The target, an addiction module toxin of the RelE/StbE family from Rhizobium: MKLLWSAKAASDRKRAIQFIADKNVGAAIGQLDEIERQTDFLIDQPEIGRPGRIDGTRELVISRTSLIVIYRVRQKLKQVEILRLVHGAQKWPPKS

The starting binder, an antibody Fv: VH: QVQLVQSGAEVKKPGASVKVSCKASGYEFTVYRMNWVRQAPRQGLEWMGMIYPLGGLARYAQKFKDRVTMTRDTSTSTVYMELSSLRSEDTAVYYCARQERFPYGDALLYWGQGTLVTVSS VL: DIVMTQTPLSLSVTPGQPASISCRSSESLVYKNGTNWLYWYLHKPGQPPQLLIYLFSKRASGVPDRFSGSGSGTDFTLKISRVEAEDVGVYYCMQTMGETYTFGGGTKVEIK

Here is the predicted structure of the unmutated complex.
């Protein structure tokens, strides 16, 4: 499987990491490590996340962080697409 | 092909600083972390730290935290390691090494040729 | 920091005989998916270190099948089924589970 980050998800990741880095660079690096390691598992095990609150999506809780990855599996394309990265305290999905 | 080419050997006096460069080619520079590892005579390998070239964030081994600075220049695909307040025990060969990603974990597969830094009075 | 302890400090091996190197970590190297973040390197004089084994048991490209890694958690072993002259050097384990990476102290392998 290929792992793809959408433009929105890449922006979400950059924003989340910068927010932490402004307070503690070491913590920011630690959370980036967890995001990369755990999302890379989706290449081999795309179904490890729970069924998402939005139909057709799944959610991966990034352990040792407060972050949740929203993704979908495109089986015919052999792709896992990361759609969003949200904080666990954020309301998801947002109002339409 | 991946290549990491380091700057040449240096001779320094105690108390000085040294800045070693590592120029990367053959891959997307900002995708992979770069590590610095050294070996002093009669010593084993020591991990000094790593840098994320995309954002320039760096993480250092506790032993070197107060004396090492790692930076990068994305326009030249080059990382730098600067070690200050040099002592004779800093005499070593310094290596840069690219950190891999899935499916290789965090392995250090590609290494620079090494840079000998000699600190003598 | 996670402390990595290698034993023995050195080995003198008759060519063609097996060798076994132990690496013990002060903390578990098991990640949530069962992966162990442990690596083995060979460092020969005058050359950069060479990756032998990644993720505790997987051979790097070009590494002969006489090298094998095993273990779990805190205890890991590198085995060389038949030592050859080209295998001389210092072997290191390394962990990447922690926030900082650490090498073991090294094991020197010599031909007797």
């Amino acid at each position: 499987m290929k792992l793809l980050w959408s433009a929105k998800a890449a922006s979400d990741r950059k924003r989340a990491i910068q927010f932490i880095a402004d307070k503690n660079v070491g913590a920011a690096i630690g959370q980036l490590d967890e995001i990369e390691r755990q999302t890379d598992f989706l290449i081999d095990q795309p179904e490890i996340g729970r069924p998402g609150r939005i139909d057709g999506t799944r959610e991966l809780v990034i352990s040792r962080t407060s972050l949740i990855v929203i993704y979908r599996v495109r089986q015919k394309l052999k792709q896992v697409e990361i759609l969003r990265l949200v904080h666990g305290a954020q309301k998801w999905p947002p109002k339409s | 092909q991946v290549q990491l080419v380091q700057s040449g050997a240096e001779v320094k006096k105690p108390g000085a600083s040294v800045k070693v460069s590592c120029k990367a080619s053959g891959y997307e520079f900002t995708v992979y972390r770069m590590n610095w590892v050294r070996q002093a005579p009669r010593q084993g390998l020591e991990w000094m730290g790593m840098i994320y070239p995309l954002g320039g964030l760096a993480r250092y081994a506790q032993k070197f935290k107060d004396r090492v600075t790692m930076t990068r220049d994305t326009s030249t695909s080059t990382v730098y390691m600067e070690l200050s307040s040099l002592r004779s025990e800093d005499t070593a060969v310094y290596y840069c090494a690219r950190q891999e990603r899935f499916p290789y974990g965090d392995a250090l597969l590609y290494w620079g040729q090494g840079t000998l830094v000699t600190v003598s009075s | 920091d996670i402390v990595m302890t290698q034993t023995p400090l050195s080995l003198s091996v008759t060519p063609g005989q097996p060798a076994s190197i132990s690496c013990r970590s002060s903390e578990s190297l098991v990640y949530k998916n069962g992966t162990n973040w442990l690596y083995w390197y060979l460092h020969k004089p005058g050359q950069p270190p060479q990756l032998l084994i990644y993720l505790f048991s997987k051979r790097a490209s070009g590494v002969p099948d006489r090298f094998s890694g095993s273990g779990s958690g805190t205890d890991f072993t590198l085995k060389i089924s038949r030592v050859e002259a080209e295998d001389v050097g210092v072997y290191y384990c390394m962990q990447t589970m922690g926030e900082t990476y650490t090498f073991g102290g090294g094991t020197k392998v010599e031909i007797k």

The site was largely helical. VH met the target's hydrophobic I29, L32 and I43 and its acidic D33, E36, D40 and D44, VL lay against E34, Q38 and F41, and both chains reached R37. Binder residues are marked VH or VL, unmarked residues are the target's, and numbering runs sequentially along each chain. All structures and outcomes here were computed from a model, so they are plausible but have not been measured.

The VL N33V mutant was predicted to engage the target less strongly than the running best, then the starting design. The asparagine, in CDR-L1, had rested against F41. With valine there was no reliable pose, so the contacts could not explain the loss.

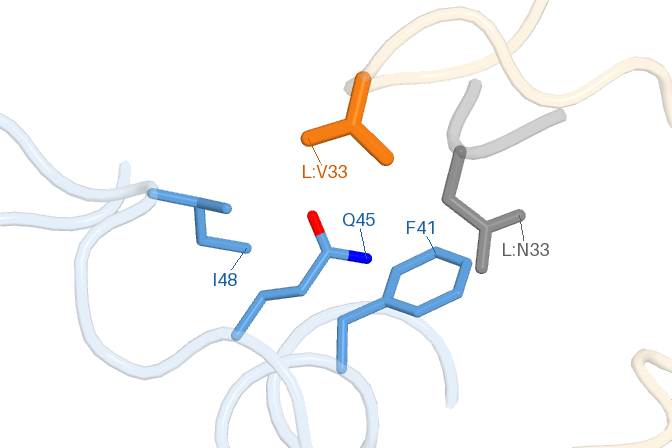
VL N33V near F41, Q45 and I48, with the old side chain gray, the new one orange and target residues blue. Only one of the repeated predictions is pictured each time, with dashes for its possible hydrogen bonds; the text follows the consensus of the predictions, so the two can differ.

Applied to the running best, VH A58V was about neutral for modelled binding. Both alanine and valine only grazed V25 and I29 from CDR-H2. Nearby, VH Y52 lost its contact with I29 and its hydrogen bond to D33 at no evident net cost. Alanine stayed.

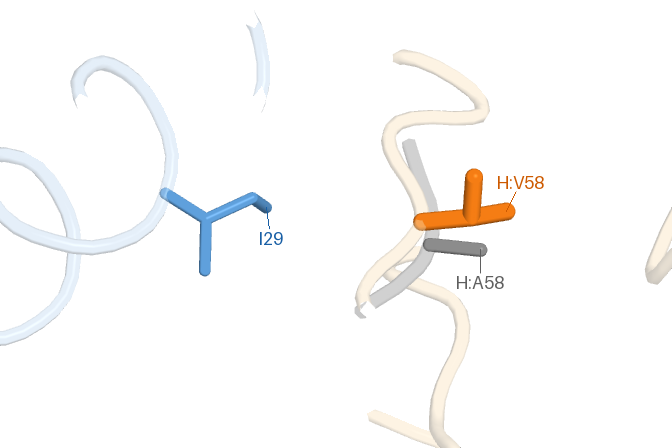
VH A58V beside target I29.

VH A58D with VL Y31F came out far weaker than the running best in predicted binding. The CDR-L1 tyrosine had hydrogen-bonded to E34 and Q38 while lying against them, R37 and F41. The mutant could not be placed with confidence. Losing the hydroxyl or putting a charge near V25 and I29 might each have been responsible.

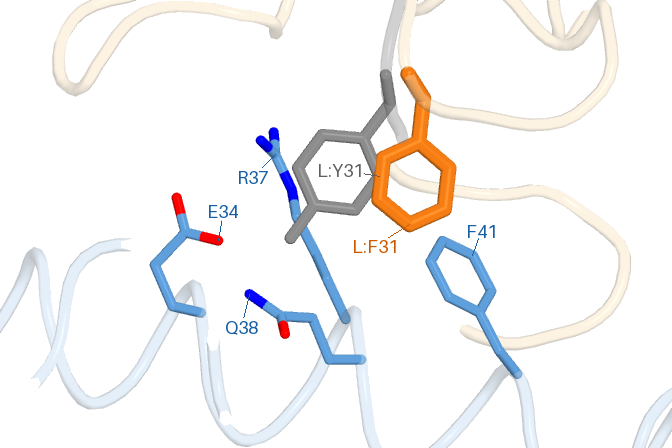
VL Y31F laid onto the earlier pose, with target E34, R37, Q38 and F41.

Carrying VH R33K, the binder was expected to attach about as firmly as before. Lysine kept the salt bridges from CDR-H1 to D33 and E36, suggesting that either positive side chain would serve. VH Y52 moved its hydrogen bond from D33 to E36 and left I29. The edit was not kept.

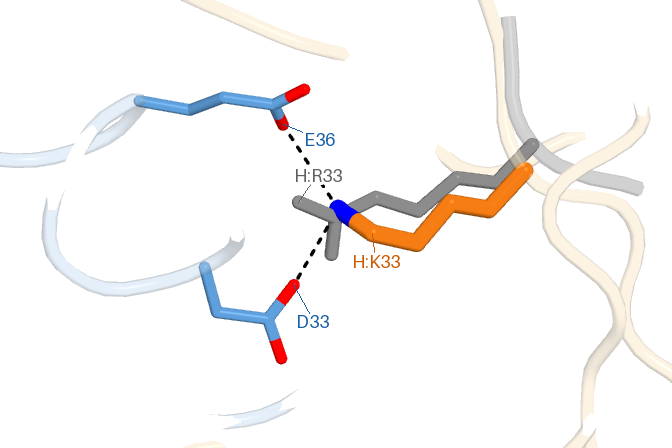
VH R33K with target D33 and E36.

The mutant with VH R59Y and VH F102N was predicted to engage the target far less strongly than the running best. The CDR-H2 arginine had lain on I29 and paired with D33, and the CDR-H3 phenylalanine had covered D40, I43 and D44. No dependable pose emerged. A small polar residue may have been a poor substitute for that ring, but the edits were not separated.

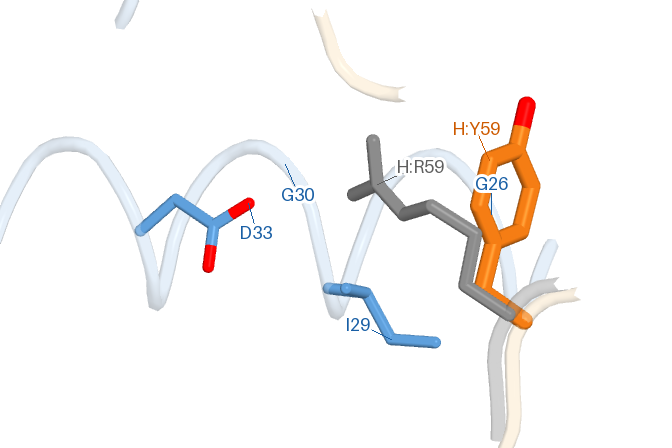
VH R59Y laid onto the earlier pose, with target G26, I29, G30 and D33.

Applied together, VH A58V and VL Y31S strongly disfavored modelled binding and left the pose uncertain. Since the valine alone had been neutral, serine was the likely cause, presumably being too short to reproduce the tyrosine's hydrogen bonds and packing from E34 to F41.

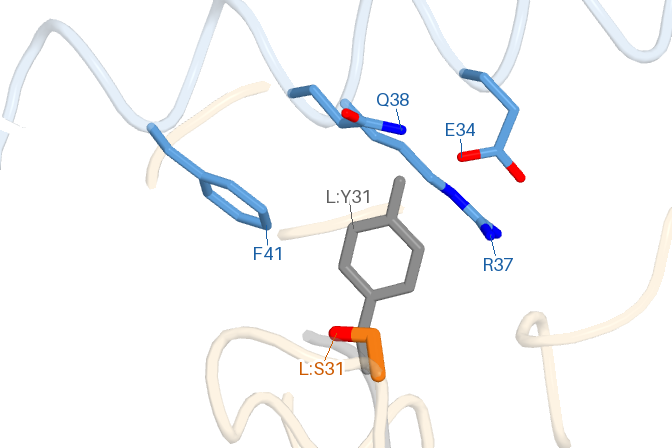
VL Y31S laid onto the earlier pose, with target E34, R37, Q38 and F41.

Against the running best, VH G55F was far stronger in predicted binding. The CDR-H2 glycine had made no steady contact, whereas phenylalanine settled against R13, K14, I17 and L32. The ring probably buried the two hydrophobic side chains along with the aliphatic stems of the basic ones. Although VL Y31 lost its packing against Q38, this mutant became the running best.

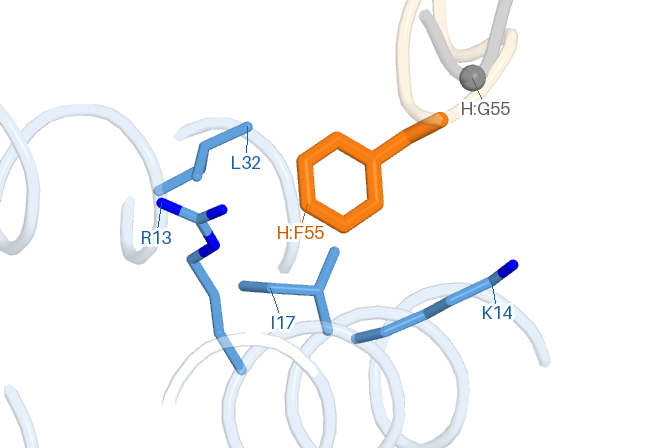
VH G55F among target R13, K14, I17 and L32.

Carrying VH F102I, the binder was expected to attach less firmly than this new running best. Isoleucine still met D40 and I43 but exchanged D44 for F41. VL W37 also picked up F41, while VL Y31 came off R37. The flat ring seemed to suit this helix surface better than a branched side chain.

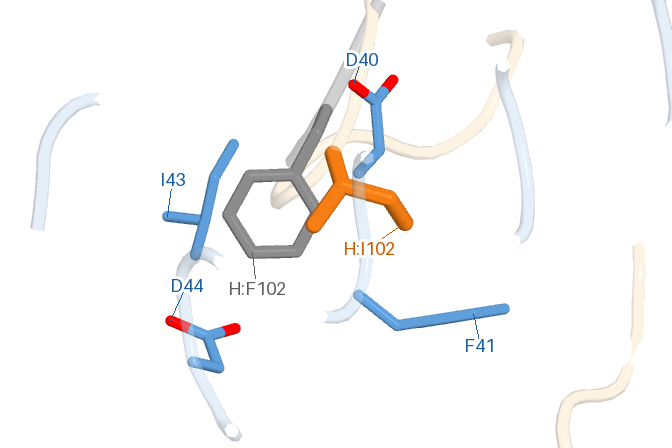
VH F102I with target D40, F41, I43 and D44.

The mutant with VH L54D and VH L57D engaged the target far less strongly than the running best in the model. In CDR-H2, the first leucine had only brushed R13, while the second had sat on A21 and I29. There was no trustworthy pose to inspect, but carboxylates beside such a nonpolar surface would probably be costly to desolvate.

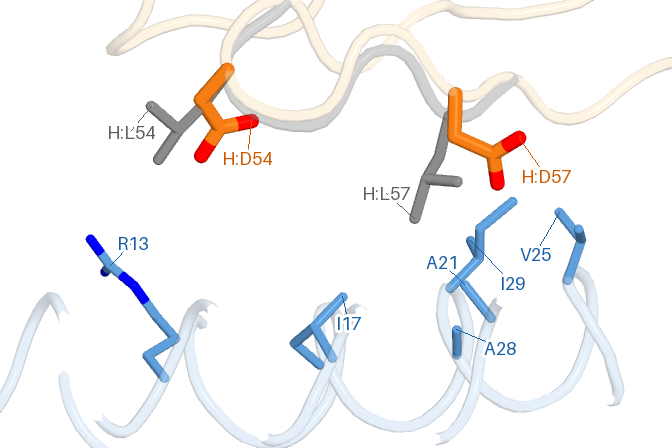
VH L54D and VH L57D laid onto the earlier pose, with target R13, I17, A21, V25, A28 and I29.

Applied to the running best, VH F55Y with VL Y31E disfavored predicted binding. The new VH tyrosine kept K14, I17 and L32 and hydrogen-bonded to R13. The glutamate gave up the bond to E34 and the packing on R37 and F41, barely reaching R64, and VL N33 lost F41 too. The contacts pointed toward the VL edit, though neither was tested alone.

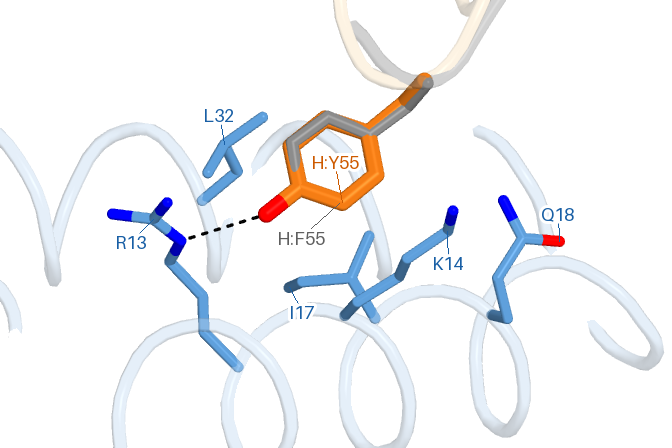
VH F55Y with target R13, K14, I17, Q18 and L32.

VH F102R with VL M97Q was weaker than the running best in computed binding. Arginine stayed against D40 and I43 and formed a salt bridge to D44, while glutamine in CDR-L3 lost the methionine's faint touch on R37. The added charge pair evidently did not make up for what the two edits cost.

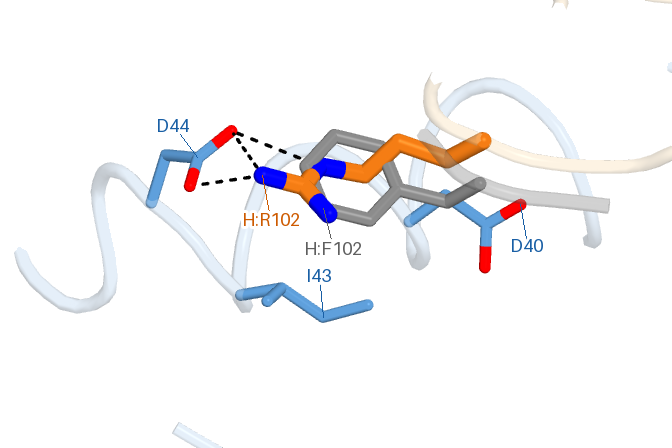
VH F102R with target D40, I43 and D44.

Carrying VH F102I and VL N33F, the binder was predicted to attach less firmly. Isoleucine met D40 and F41 but left I43 and D44, and the new VL ring added I48 to the existing F41 contact. Elsewhere, VH R33 gained packing against D33 and VH F55 lost R13. The extra reach in VL did not rescue a VH edit that had already fared worse alone.

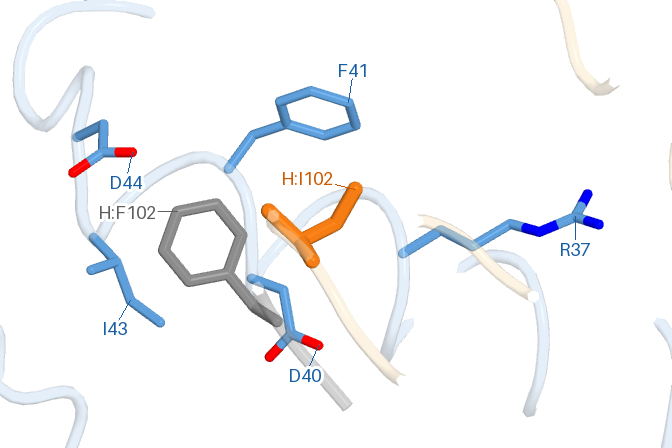
VH F102I with target R37, D40, F41, I43 and D44.

The mutant with VH Y52R and VL N33G was modelled as engaging the target less strongly than the running best. The CDR-H2 tyrosine had lain on I29 and L32 and hydrogen-bonded to D33. Arginine kept L32 and formed salt bridges to D33 and E36, but let go of I29. Glycine lost the F41 contact, and VH L57 slipped off A21. Lost packing may have outweighed the new charge pairs.

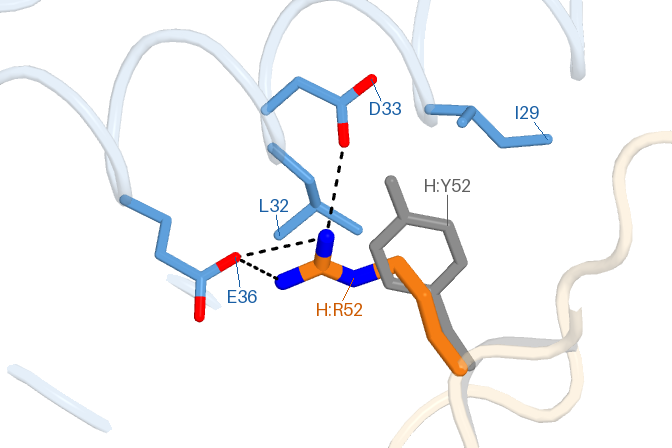
VH Y52R with target I29, L32, D33 and E36.

Applied to the running best, VH R59G with VL W37F favored predicted binding, and both were carried forward. Glycine surrendered the salt bridge to D33 and most of the I29 contact, while phenylalanine in CDR-L1 lay against R37 as tryptophan had. VH Y52 gained a hydrogen bond to the D33 backbone, and VL K32 gained packing against S63. The interface may have settled differently, but the contacts at the edited positions did not explain the gain.

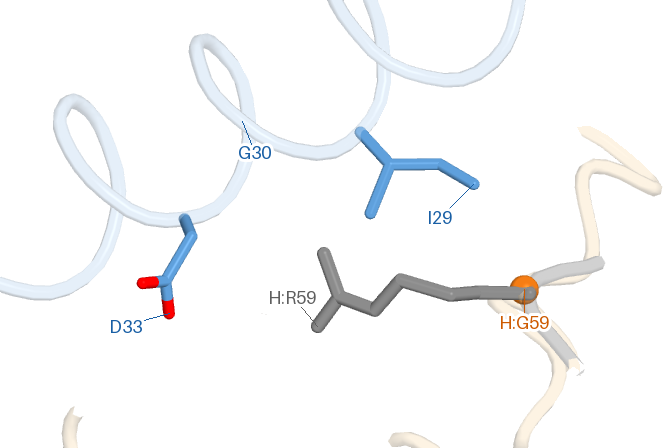
VH R59G with target I29, G30 and D33.

Against that running best, VH D106E with VL K32I was stronger in predicted binding and replaced it. The CDR-H3 aspartate had paired with R37 but sat close to the like-charged D33. Glutamate kept the salt bridge without that close approach. Isoleucine gave up the lysine's hydrogen bonds to Q38 and S63 and packed against Q38 and F41. Less repulsion, better nonpolar contact or both could have contributed.

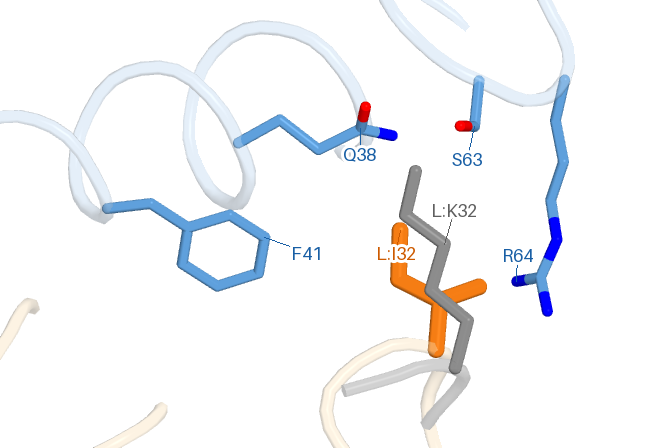
VL K32I with target Q38, F41, S63 and R64.

Carrying VH E106D and VL Y31W, the binder was expected to attach far less firmly. Aspartate still paired with R37. Tryptophan lay on R37 and Q38 but lost the tyrosine's hydrogen bonds to E34 and Q38 and its packing on E34, F41 and R64. The bulkier ring probably fitted poorly, though the return to aspartate may have shared in the loss.

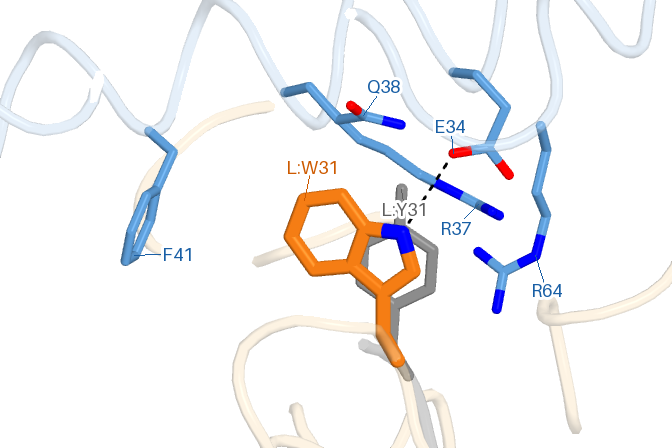
VL Y31W with target E34, R37, Q38, F41 and R64.

The best design overall carried VH G55F, VH R59G, VH D106E, VL K32I and VL W37F. It had a confidently modelled interface and was predicted to bind far better than the start.

Its sequence: VH: QVQLVQSGAEVKKPGASVKVSCKASGYEFTVYRMNWVRQAPRQGLEWMGMIYPLFGLAGYAQKFKDRVTMTRDTSTSTVYMELSSLRSEDTAVYYCARQERFPYGEALLYWGQGTLVTVSS VL: DIVMTQTPLSLSVTPGQPASISCRSSESLVYINGTNFLYWYLHKPGQPPQLLIYLFSKRASGVPDRFSGSGSGTDFTLKISRVEAEDVGVYYCMQTMGETYTFGGGTKVEIK

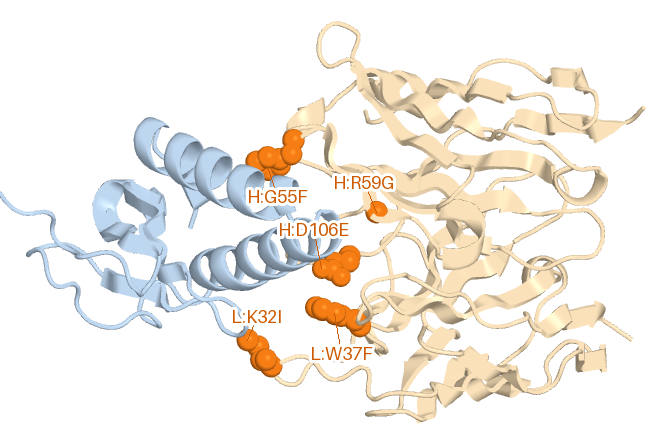
The whole final complex, with the target pale blue, the binder pale orange and side chains differing from the start as orange spheres.

Taken together, the predictions favored aromatic rings laid along the target's helices. The clearest case was phenylalanine at VH 55, against R13, K14, I17 and L32. Phenylalanine was also preferred to isoleucine at VH 102, over D40, I43 and D44. Tyrosine at VL 31 supplied both packing and hydrogen bonds to E34 and Q38, and every mutant replacing it fared worse, although each had a second edit. Around these, VH Y52 covered I29 and L32, VH L57 met A21, and VL N33 rested on F41.

The favored design also matched the target's charges, with arginine at VH 33 facing D33 and E36 (lysine did about as well), VH R101 facing E36 and D40, and an acid at VH 106 facing R37. Glutamate there with isoleucine at VL 32 was supported only as a pair, as was glycine at VH 59 with phenylalanine at VL 37. The predictions argued against placing aspartates at both VH 54 and VH 57, against valine at VL 33, and against counting on a new salt bridge to repay the loss of a well-seated ring.